The target was the Carrier domain-containing protein from Acinetobacter.

Target sequence: MTKKDIEAALISTLQEIQLVSGLECPPLTKNTTPLADLPQFDSKVWPIAVCLIGEKLGIDLPNDVNIFKKEDSCDSLDISEIVNKVLSLVENTIEIEIKKVYLQ

Starting nanobody sequence: EVQLVESGGGLVQPGGSLRLSCAASRFTDDIYYDYWVRQAPGKGLEWVSEIYIVSGRKKYPDSVKGRFTISRDNAKNTLYLQMNSLRPEDTAVYYCAAGVLRLGGGGRAQRDEYRGQGTLVTVSS

Modelled complex:
């Protein structure tokens, strides 16, 4: 699993959500900010996106972390920043699994 | 496959320092992670440090935080554990370990895990 795999899952998920909702999906680039740039991509939708990304990657992602914005602000993240945030969640999942095997 | 070989263990006085090395191979495009675990006499395996190669994130349990530092030389594919302010309770066999996260081909992602044979660290007067 690479950062390119995470990016592909993210982009595919955003395109699928917009398509099935009957909404426009502009061309997605590394500078796209989904919360600001995608129509009706809001608090009811981003948890679904997280779940779908996790399914594509074959991992369980927490859906109570908004990967589409900065912590402690209203600032939207771009695709590159969201990929890094997903990477951080993947690494946290690995850490949890390691801690289940070993004493703390 | 991946082989992990630890070195640098030995006898050291309390308060002393020791640097462990682990020679390993890596997949540069995959999400992978290195870690150290230890087993004290009569105890189970305890996690003592980890590093994520892509992000560079490092993690430590409270028992070693501030005293141990994990690092990696990517050019040499070598993992290090710098152990400072050693205490008698740090006496253990130390193992380096590595994991690679792979896509599961339509299922759960698979972790390929590897562990060395260990190096003994004894902290005693």
């Amino acid at each position: 699993m690479t950062k390119k795999d995470i990016e592909a899952a993210l982009i595919s998920t955003l395109q699928e959500i917009q398509l099935v909702s009957g909404l426009e999906c502009p061309p997605l680039t590394k500078n796209t900010t989904p919360l600001a740039d995608l129509p009706q991509f809001d608090s009811k939708v981003w948890p679904i996106a997280v779940c779908l990304i996790g399914e594509k990657l074959g991992i369980d992602l927490p859906n109570d972390v908004n990967i589409f914005k900065k912590e402690d602000s209203c600032d939207s993240l771009d695709i590159s920043e969201i990929v890094n945030k997903v990477l951080s969640l993947v690494e946290n999942t690995i850490e949890i699994e390691i801690k289940k095997v070993y004493l703390q | 496959e991946v082989q992990l070989v630890e070195s640098g263990g030995g006898l050291v006085q309390p308060g002393g320092s020791l640097r462990l090395s682990c020679a390993a191979s890596r997949f540069t495009d995959d999400i992978y992670y290195d870690y150290w675990v230890r087993q004290a006499p009569g105890k189970g395996l305890e996690w003592v440090s980890e590093i994520y190669i892509v992000s560079g994130r490092k993690k430590y349990p409270d028992s070693v935080k501030g005293r141990f530092t994990i690092s990696r030389d990517n050019a040499k594919n070598t993992l290090y554990l710098q152990m400072n302010s050693l205490r008698p309770e740090d006496t253990a066999v130390y193992y380096c370990a590595a994991g690679v996260l792979r896509l599961g081909g339509g299922g759960r992602a698979q972790r390929d895990e590897y562990r060395g044979q260990g190096t003994l660290v004894t902290v005693s007067s």

All structures and binding outcomes described here were computed, not measured.

The first mutant was p.Tyr33Leu/p.Tyr52Trp/p.Ile53Ser/p.Arg102Ser. Binder Tyr33 (CDR1) lay against target Ile94 and Ile98, and Tyr52 (CDR2) hydrogen-bonded to that helix's backbone; the others made little or no contact. What the mutations did, basically, was leave predicted binding as it was. Trp52 traded hydrogen bonds for broader packing while Leu33 lost target Ile94, so gains and losses may have cancelled.

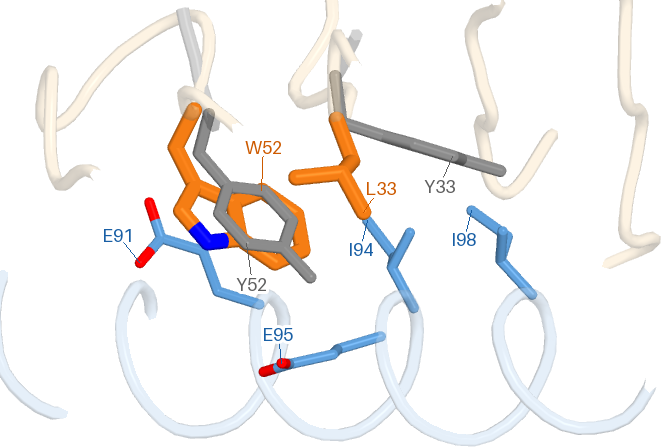
p.Tyr52Trp/p.Tyr33Leu, with old side chains gray, new ones orange, and target Glu91, Ile94, Glu95 and Ile98 blue. Here and below, any dashes link polar atoms that lie close in one sampled model; the text follows the consensus of the predictions, so the two can differ.

In CDR3, p.Arg111Leu replaced an arginine salt-bridged to target Glu97. For predicted binding, this was beneficial, and the mutant became the baseline. Leucine packed against Glu97 instead, and binder Glu50 gained a salt bridge to target Lys99. A compact nonpolar side chain probably suited this isoleucine-rich helix face.

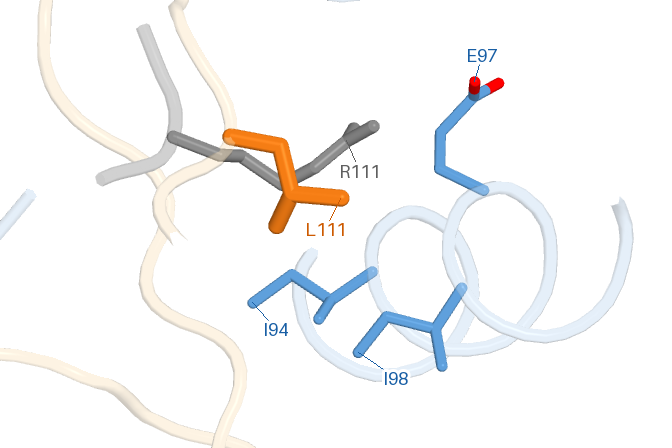
p.Arg111Leu with target Ile94, Glu97 and Ile98.

Also in CDR3, p.Val100Ile/p.Glu113Pro changed a valine without steady contact and a glutamate grazing target Ile98. As far as modelled binding went, the pair was detrimental. Pro113 reached target Tyr102, but contacts with target Glu95 were rearranged and the Lys99 bridge disappeared, perhaps because proline constrained the loop's base.

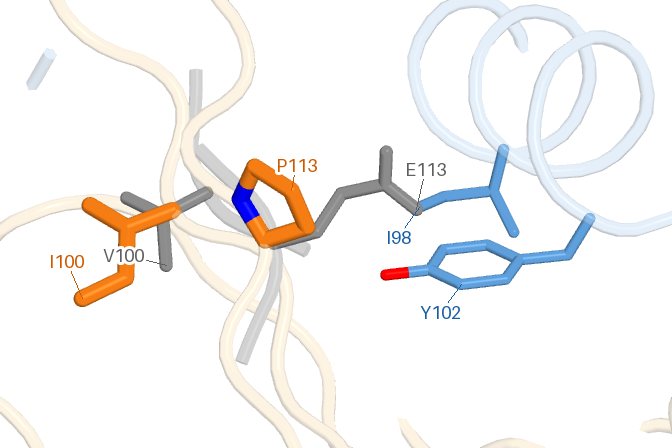
p.Glu113Pro/p.Val100Ile with target Ile98 and Tyr102.

The mutant p.Tyr33Leu/p.Tyr52Trp/p.Ile53Ser/p.Val54Gln altered both helix-facing tyrosines and the CDR2 residues whose backbones bonded to target Glu91. Relative to the baseline, it was predicted to be an equivalent binder. Those bonds vanished and Leu33 kept only target Ile98, while Gln54 held target Leu87. Wider packing by Trp52 may have compensated.

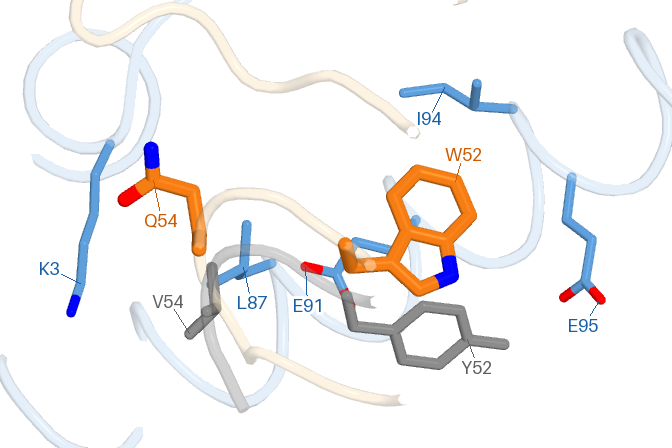
p.Tyr52Trp/p.Val54Gln, the old binder overlaid on the new pose, with target Lys3, Leu87, Glu91, Ile94 and Glu95.

With p.Gly107His, a CDR3 position skimming target Gly58 acquired a side chain. This basically left computed binding unchanged. Histidine only brushed target Glu55 and Gly58, suggesting a position at the rim.

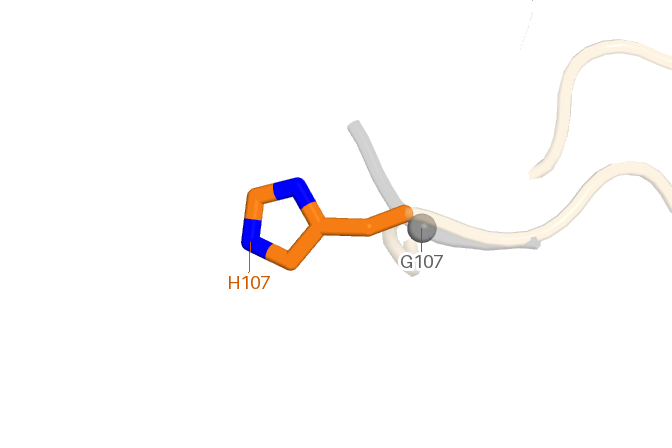
p.Gly107His, with no target residue close enough to draw.

In CDR1, p.Asp29Leu replaced an aspartate resting on target Thr2. For predicted binding, it was very harmful. Leucine scarcely reached target Met1 and Thr2, and distant contacts with target Glu95 and Lys99 were lost. The short polar residue may have helped seat the binder.

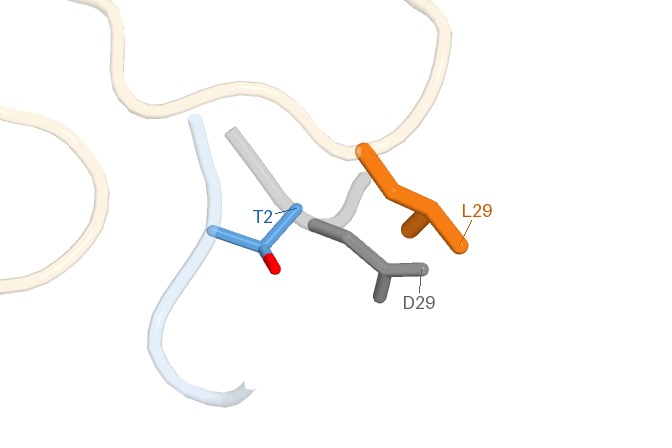
p.Asp29Leu with target Thr2.

Next, p.Tyr32Ser/p.Val54Gln changed a CDR1 tyrosine grazing target Glu91 and the valine lying against target Leu87 and Glu91. As far as modelled binding went, the pair was beneficial, and it entered the baseline. Ser32 made no steady contact and Gln54 kept Leu87, but binder Ser55 now hydrogen-bonded to Glu91 and binder Arg57 salt-bridged it. The gain seemed indirect, and neither mutation was tested alone.

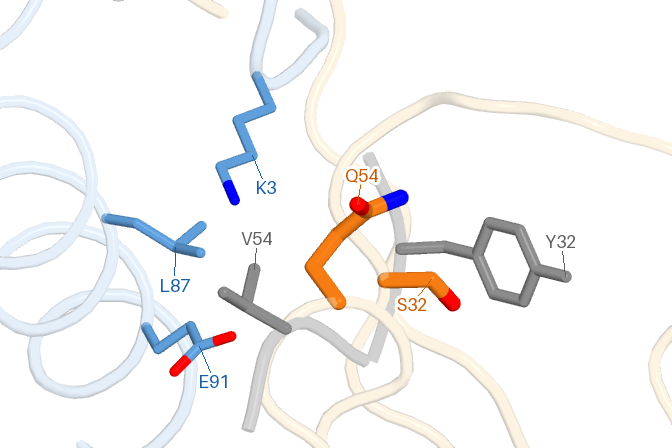
p.Val54Gln/p.Tyr32Ser, the old binder overlaid on the new pose, with target Lys3, Leu87 and Glu91.

The pair p.Gln54His/p.Arg108Asn replaced that glutamine and a CDR3 arginine that lay on target Ile59 and paired with Asp60. Relative to the baseline, it made a poorer predicted binder. His54 still met target Leu87, whereas Asn108 only brushed target Gly58, so losing the long cationic side chain was the likelier cause.

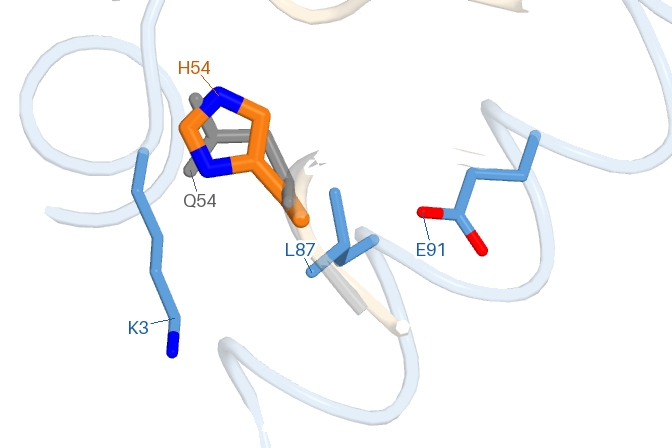
p.Gln54His with target Lys3, Leu87 and Glu91.

In CDR3, p.Gln110Arg changed a residue with no steady target contact. What it did, basically, was leave expected binding as it was. Arginine found no partner either, which presumably made its charge irrelevant.

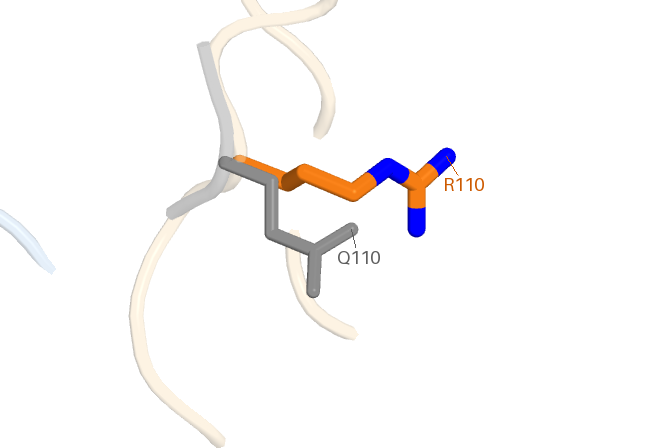
p.Gln110Arg, with no target residue close enough to draw.

The next mutant was p.Arg57Tyr/p.Arg102Met/p.Gly107Leu/p.Leu111Met. Binder Arg57 bonded to target Glu91 and Asn92, Leu111 by now sat on target Ile94 and Ile98, and the others were peripheral. For predicted binding, the set was harmful. Tyr57 lost steady contact and Met111 kept only Ile94; either loss could have been responsible.

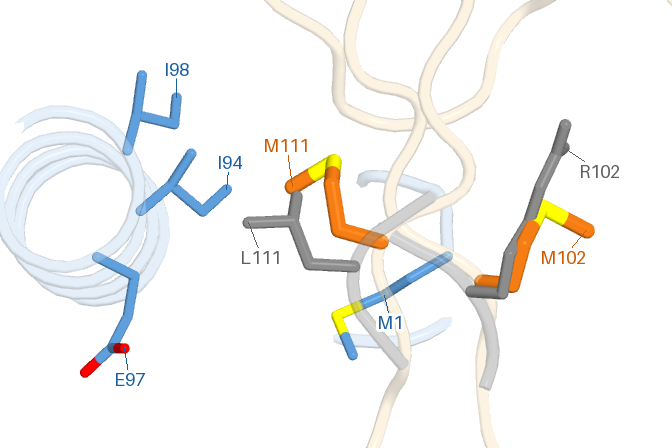
p.Leu111Met/p.Arg102Met with target Met1, Ile94, Glu97 and Ile98.

With p.Ala109Met, a CDR3 residue bonded backbone to backbone with target Gly58 was enlarged. As far as computed binding went, this was detrimental. Methionine kept the bond and reached target Ile59, but binder Leu103 came off target Met1 and Asp5, as though the bulk had displaced the loop.

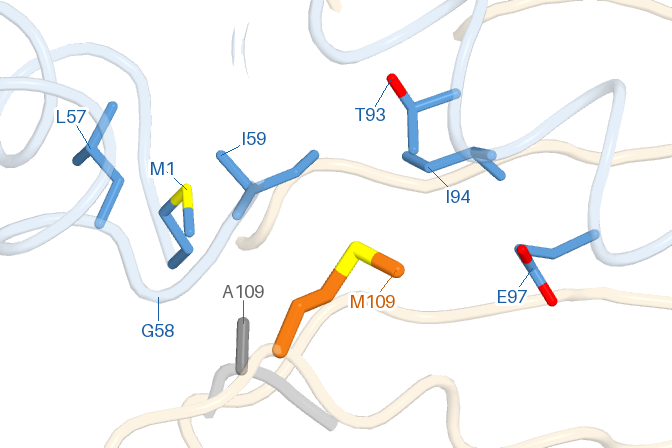
p.Ala109Met with target Met1, Leu57, Gly58, Ile59, Thr93, Ile94 and Glu97.

Then came p.Tyr52Trp/p.Gln54Asp/p.Leu103Pro/p.Leu111Phe. Binder Leu103 nestled against target Met1, Asp5 and Leu57, and the others lined the target helix from Leu87 to Ile98. Relative to the baseline, this was predicted to be a far poorer binder. Asp54 loosened from Leu87, Pro103 lost its packing against Leu57, Phe111 lost Ile98, and CDR1's hydrogen bonds to Met1 broke. Weakening the hold on the target's N-terminus plausibly mattered, though no single mutation could be blamed.

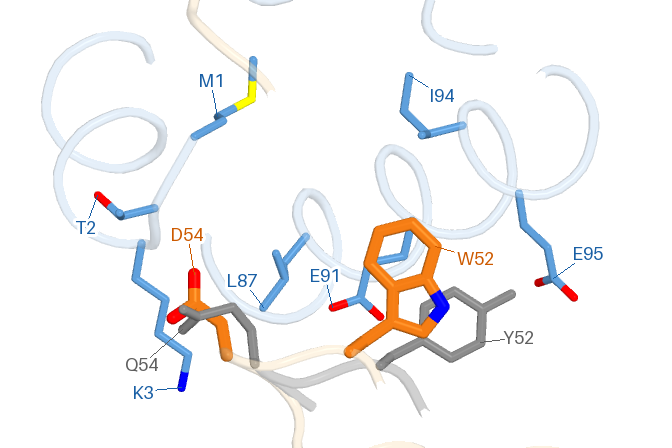
p.Tyr52Trp/p.Gln54Asp with target Met1, Thr2, Lys3, Leu87, Glu91, Ile94 and Glu95.

The pair p.Glu50Arg/p.Arg108Asn reversed a CDR2 charge that sat near target Glu95 while bridging to Lys99, and again removed the partner of target Asp60. Basically, it reduced predicted binding sharply. Arg50 paired with Glu95, but both original bridges went, and binder Tyr35 and Trp47 lost packing on the helix. The drop exceeded that of the earlier Asn108 mutant, suggesting that Arg50 added harm.

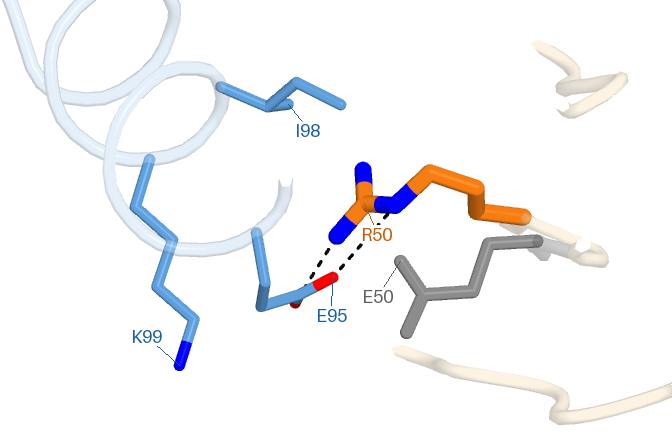
p.Glu50Arg with target Glu95, Ile98 and Lys99.

In p.Asp30Leu/p.Tyr33Phe/p.Tyr52Met/p.Arg108Phe, the outgoing aspartate hydrogen-bonded to target Met1, the tyrosines met target Glu95, and the arginine bridged to target Asp60. For modelled binding, the combination was harmful. Packing survived at binder positions 30, 33 and 52, but the hydrogen bonds did not, and Phe108 merely skimmed target Gly58. Nonpolar contact apparently could not replace these polar links.

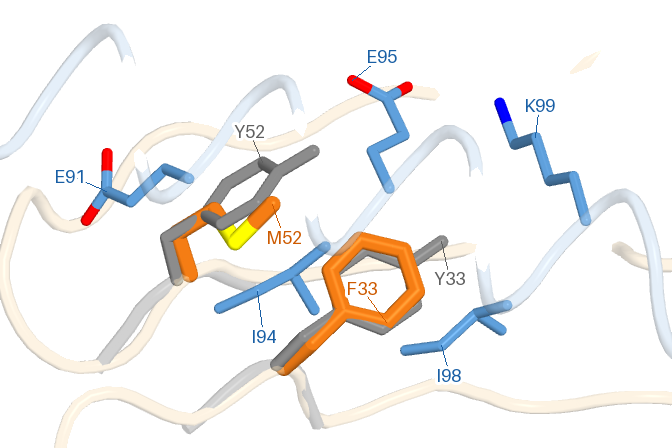
p.Tyr33Phe/p.Tyr52Met with target Glu91, Ile94, Glu95, Ile98 and Lys99.

Early in CDR3, p.Gly99Leu replaced a glycine just reaching target Ile98. As far as predicted binding went, it was strongly detrimental. Leucine packed against Ile98, but binder Tyr33 lost target Glu95, and binder Trp47 and Glu50 lost target Lys99. The large side chain probably acted as a wedge.

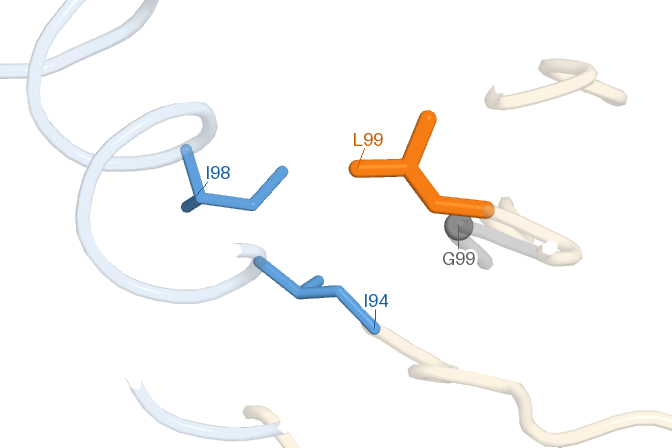
p.Gly99Leu with target Ile94 and Ile98.

The mutant p.Asp29Asn/p.Tyr52Met/p.Ala109Leu/p.Leu111Phe changed residues that respectively grazed the target's N-terminus, bonded to its Glu95, bonded to its Gly58 and covered its Ile94 and Ile98. Relative to the baseline, it was a much poorer binder in the prediction. The complex could not be modelled reliably, so contacts offered no explanation.

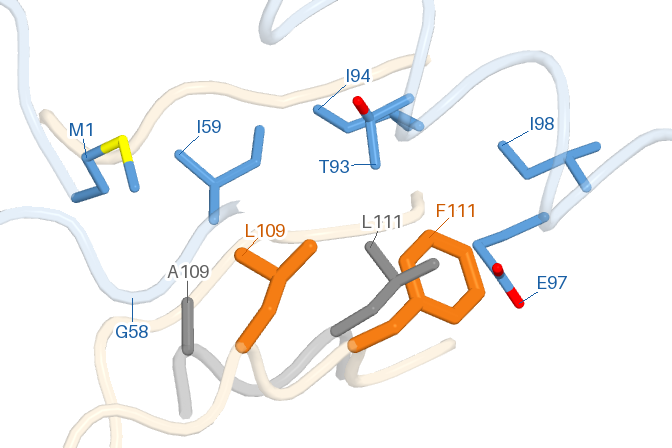
p.Ala109Leu/p.Leu111Phe with target Met1, Gly58, Ile59, Thr93, Ile94, Glu97 and Ile98.

In p.Tyr52Trp/p.Gly99Ala/p.Val100Ile/p.Gln110Arg, the old tyrosine touched target Glu91 and Glu95, the glycine grazed target Ile98, and the others had no steady partner. What these mutations did, basically, was boost predicted binding, and all joined the baseline. Trp52 added target Ile94, and Ala99 met Ile98 without dislodging target Lys99 as leucine had. Ile100 and Arg110 stayed clear of the target. Snugger packing was the likely reason, although the credit could not be divided.

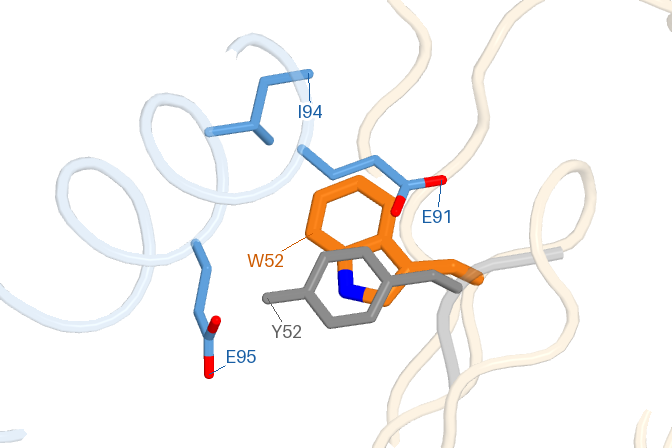
p.Tyr52Trp with target Glu91, Ile94 and Glu95.

The set p.Asp34Leu/p.Arg102Ser/p.Ala109Ser/p.Asp112Pro replaced two aspartates lacking steady contact, an arginine brushing target Met1 and the alanine bonded to target Gly58. For computed binding, it was harmful. Ser109 actually added a hydrogen bond to the backbone of target Leu57, so the contacts did not explain the decline.

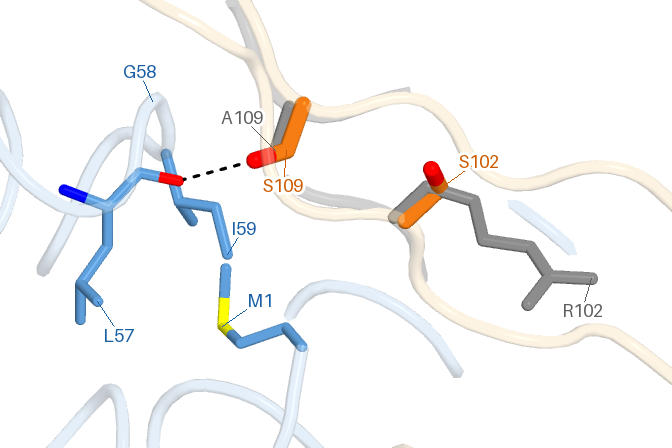
p.Ala109Ser/p.Arg102Ser with target Met1, Leu57, Gly58 and Ile59.

Alone, p.Asp34Leu changed the CDR1 aspartate that stood clear of the target. As far as predicted binding went, it was neutral. Leucine made no steady contact either, suggesting that the preceding loss involved the CDR3 mutations.

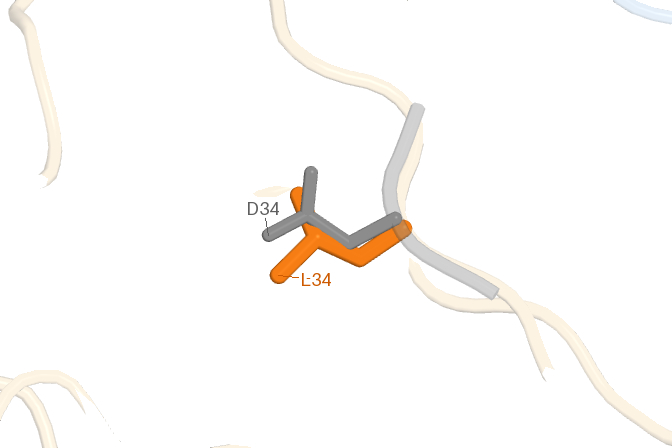
p.Asp34Leu, with no target residue close enough to draw.

The best design carried p.Tyr32Ser/p.Tyr52Trp/p.Val54Gln/p.Gly99Ala/p.Val100Ile/p.Gln110Arg/p.Arg111Leu. It was predicted to bind far better than the starting nanobody, with moderate confidence in its interface.

Final sequence: EVQLVESGGGLVQPGGSLRLSCAASRFTDDISYDYWVRQAPGKGLEWVSEIWIQSGRKKYPDSVKGRFTISRDNAKNTLYLQMNSLRPEDTAVYYCAAAILRLGGGGRARLDEYRGQGTLVTVSS

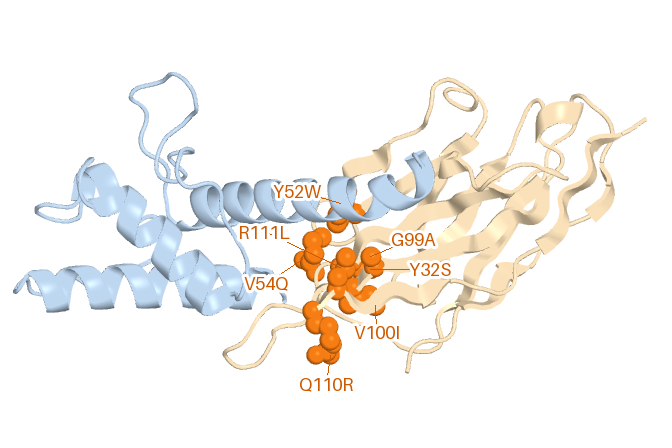
The final complex, with the target pale blue, the binder pale orange and mutated side chains as orange spheres.

Overall, the predictions favored closely fitted nonpolar packing along target Ile94, Ile98 and Tyr102: aromatics at binder positions 33, 35 and 52, leucine at 111, and a residue as small as alanine at 99. Around that core they favored complementary polar groups, with binder Ser55 and Arg57 facing target Glu91, binder Lys59 facing target Glu95, binder Glu50 facing target Lys99, and binder Arg108 facing target Asp60. They also favored keeping binder Asp29, and holding target Met1 with binder Asp30, Ile31, Leu101 and Leu103. They disfavored bulk at binder positions 99 and 109, and every combination that removed Arg108 or put proline into CDR3. An added contact was seldom worth disturbing those already in place.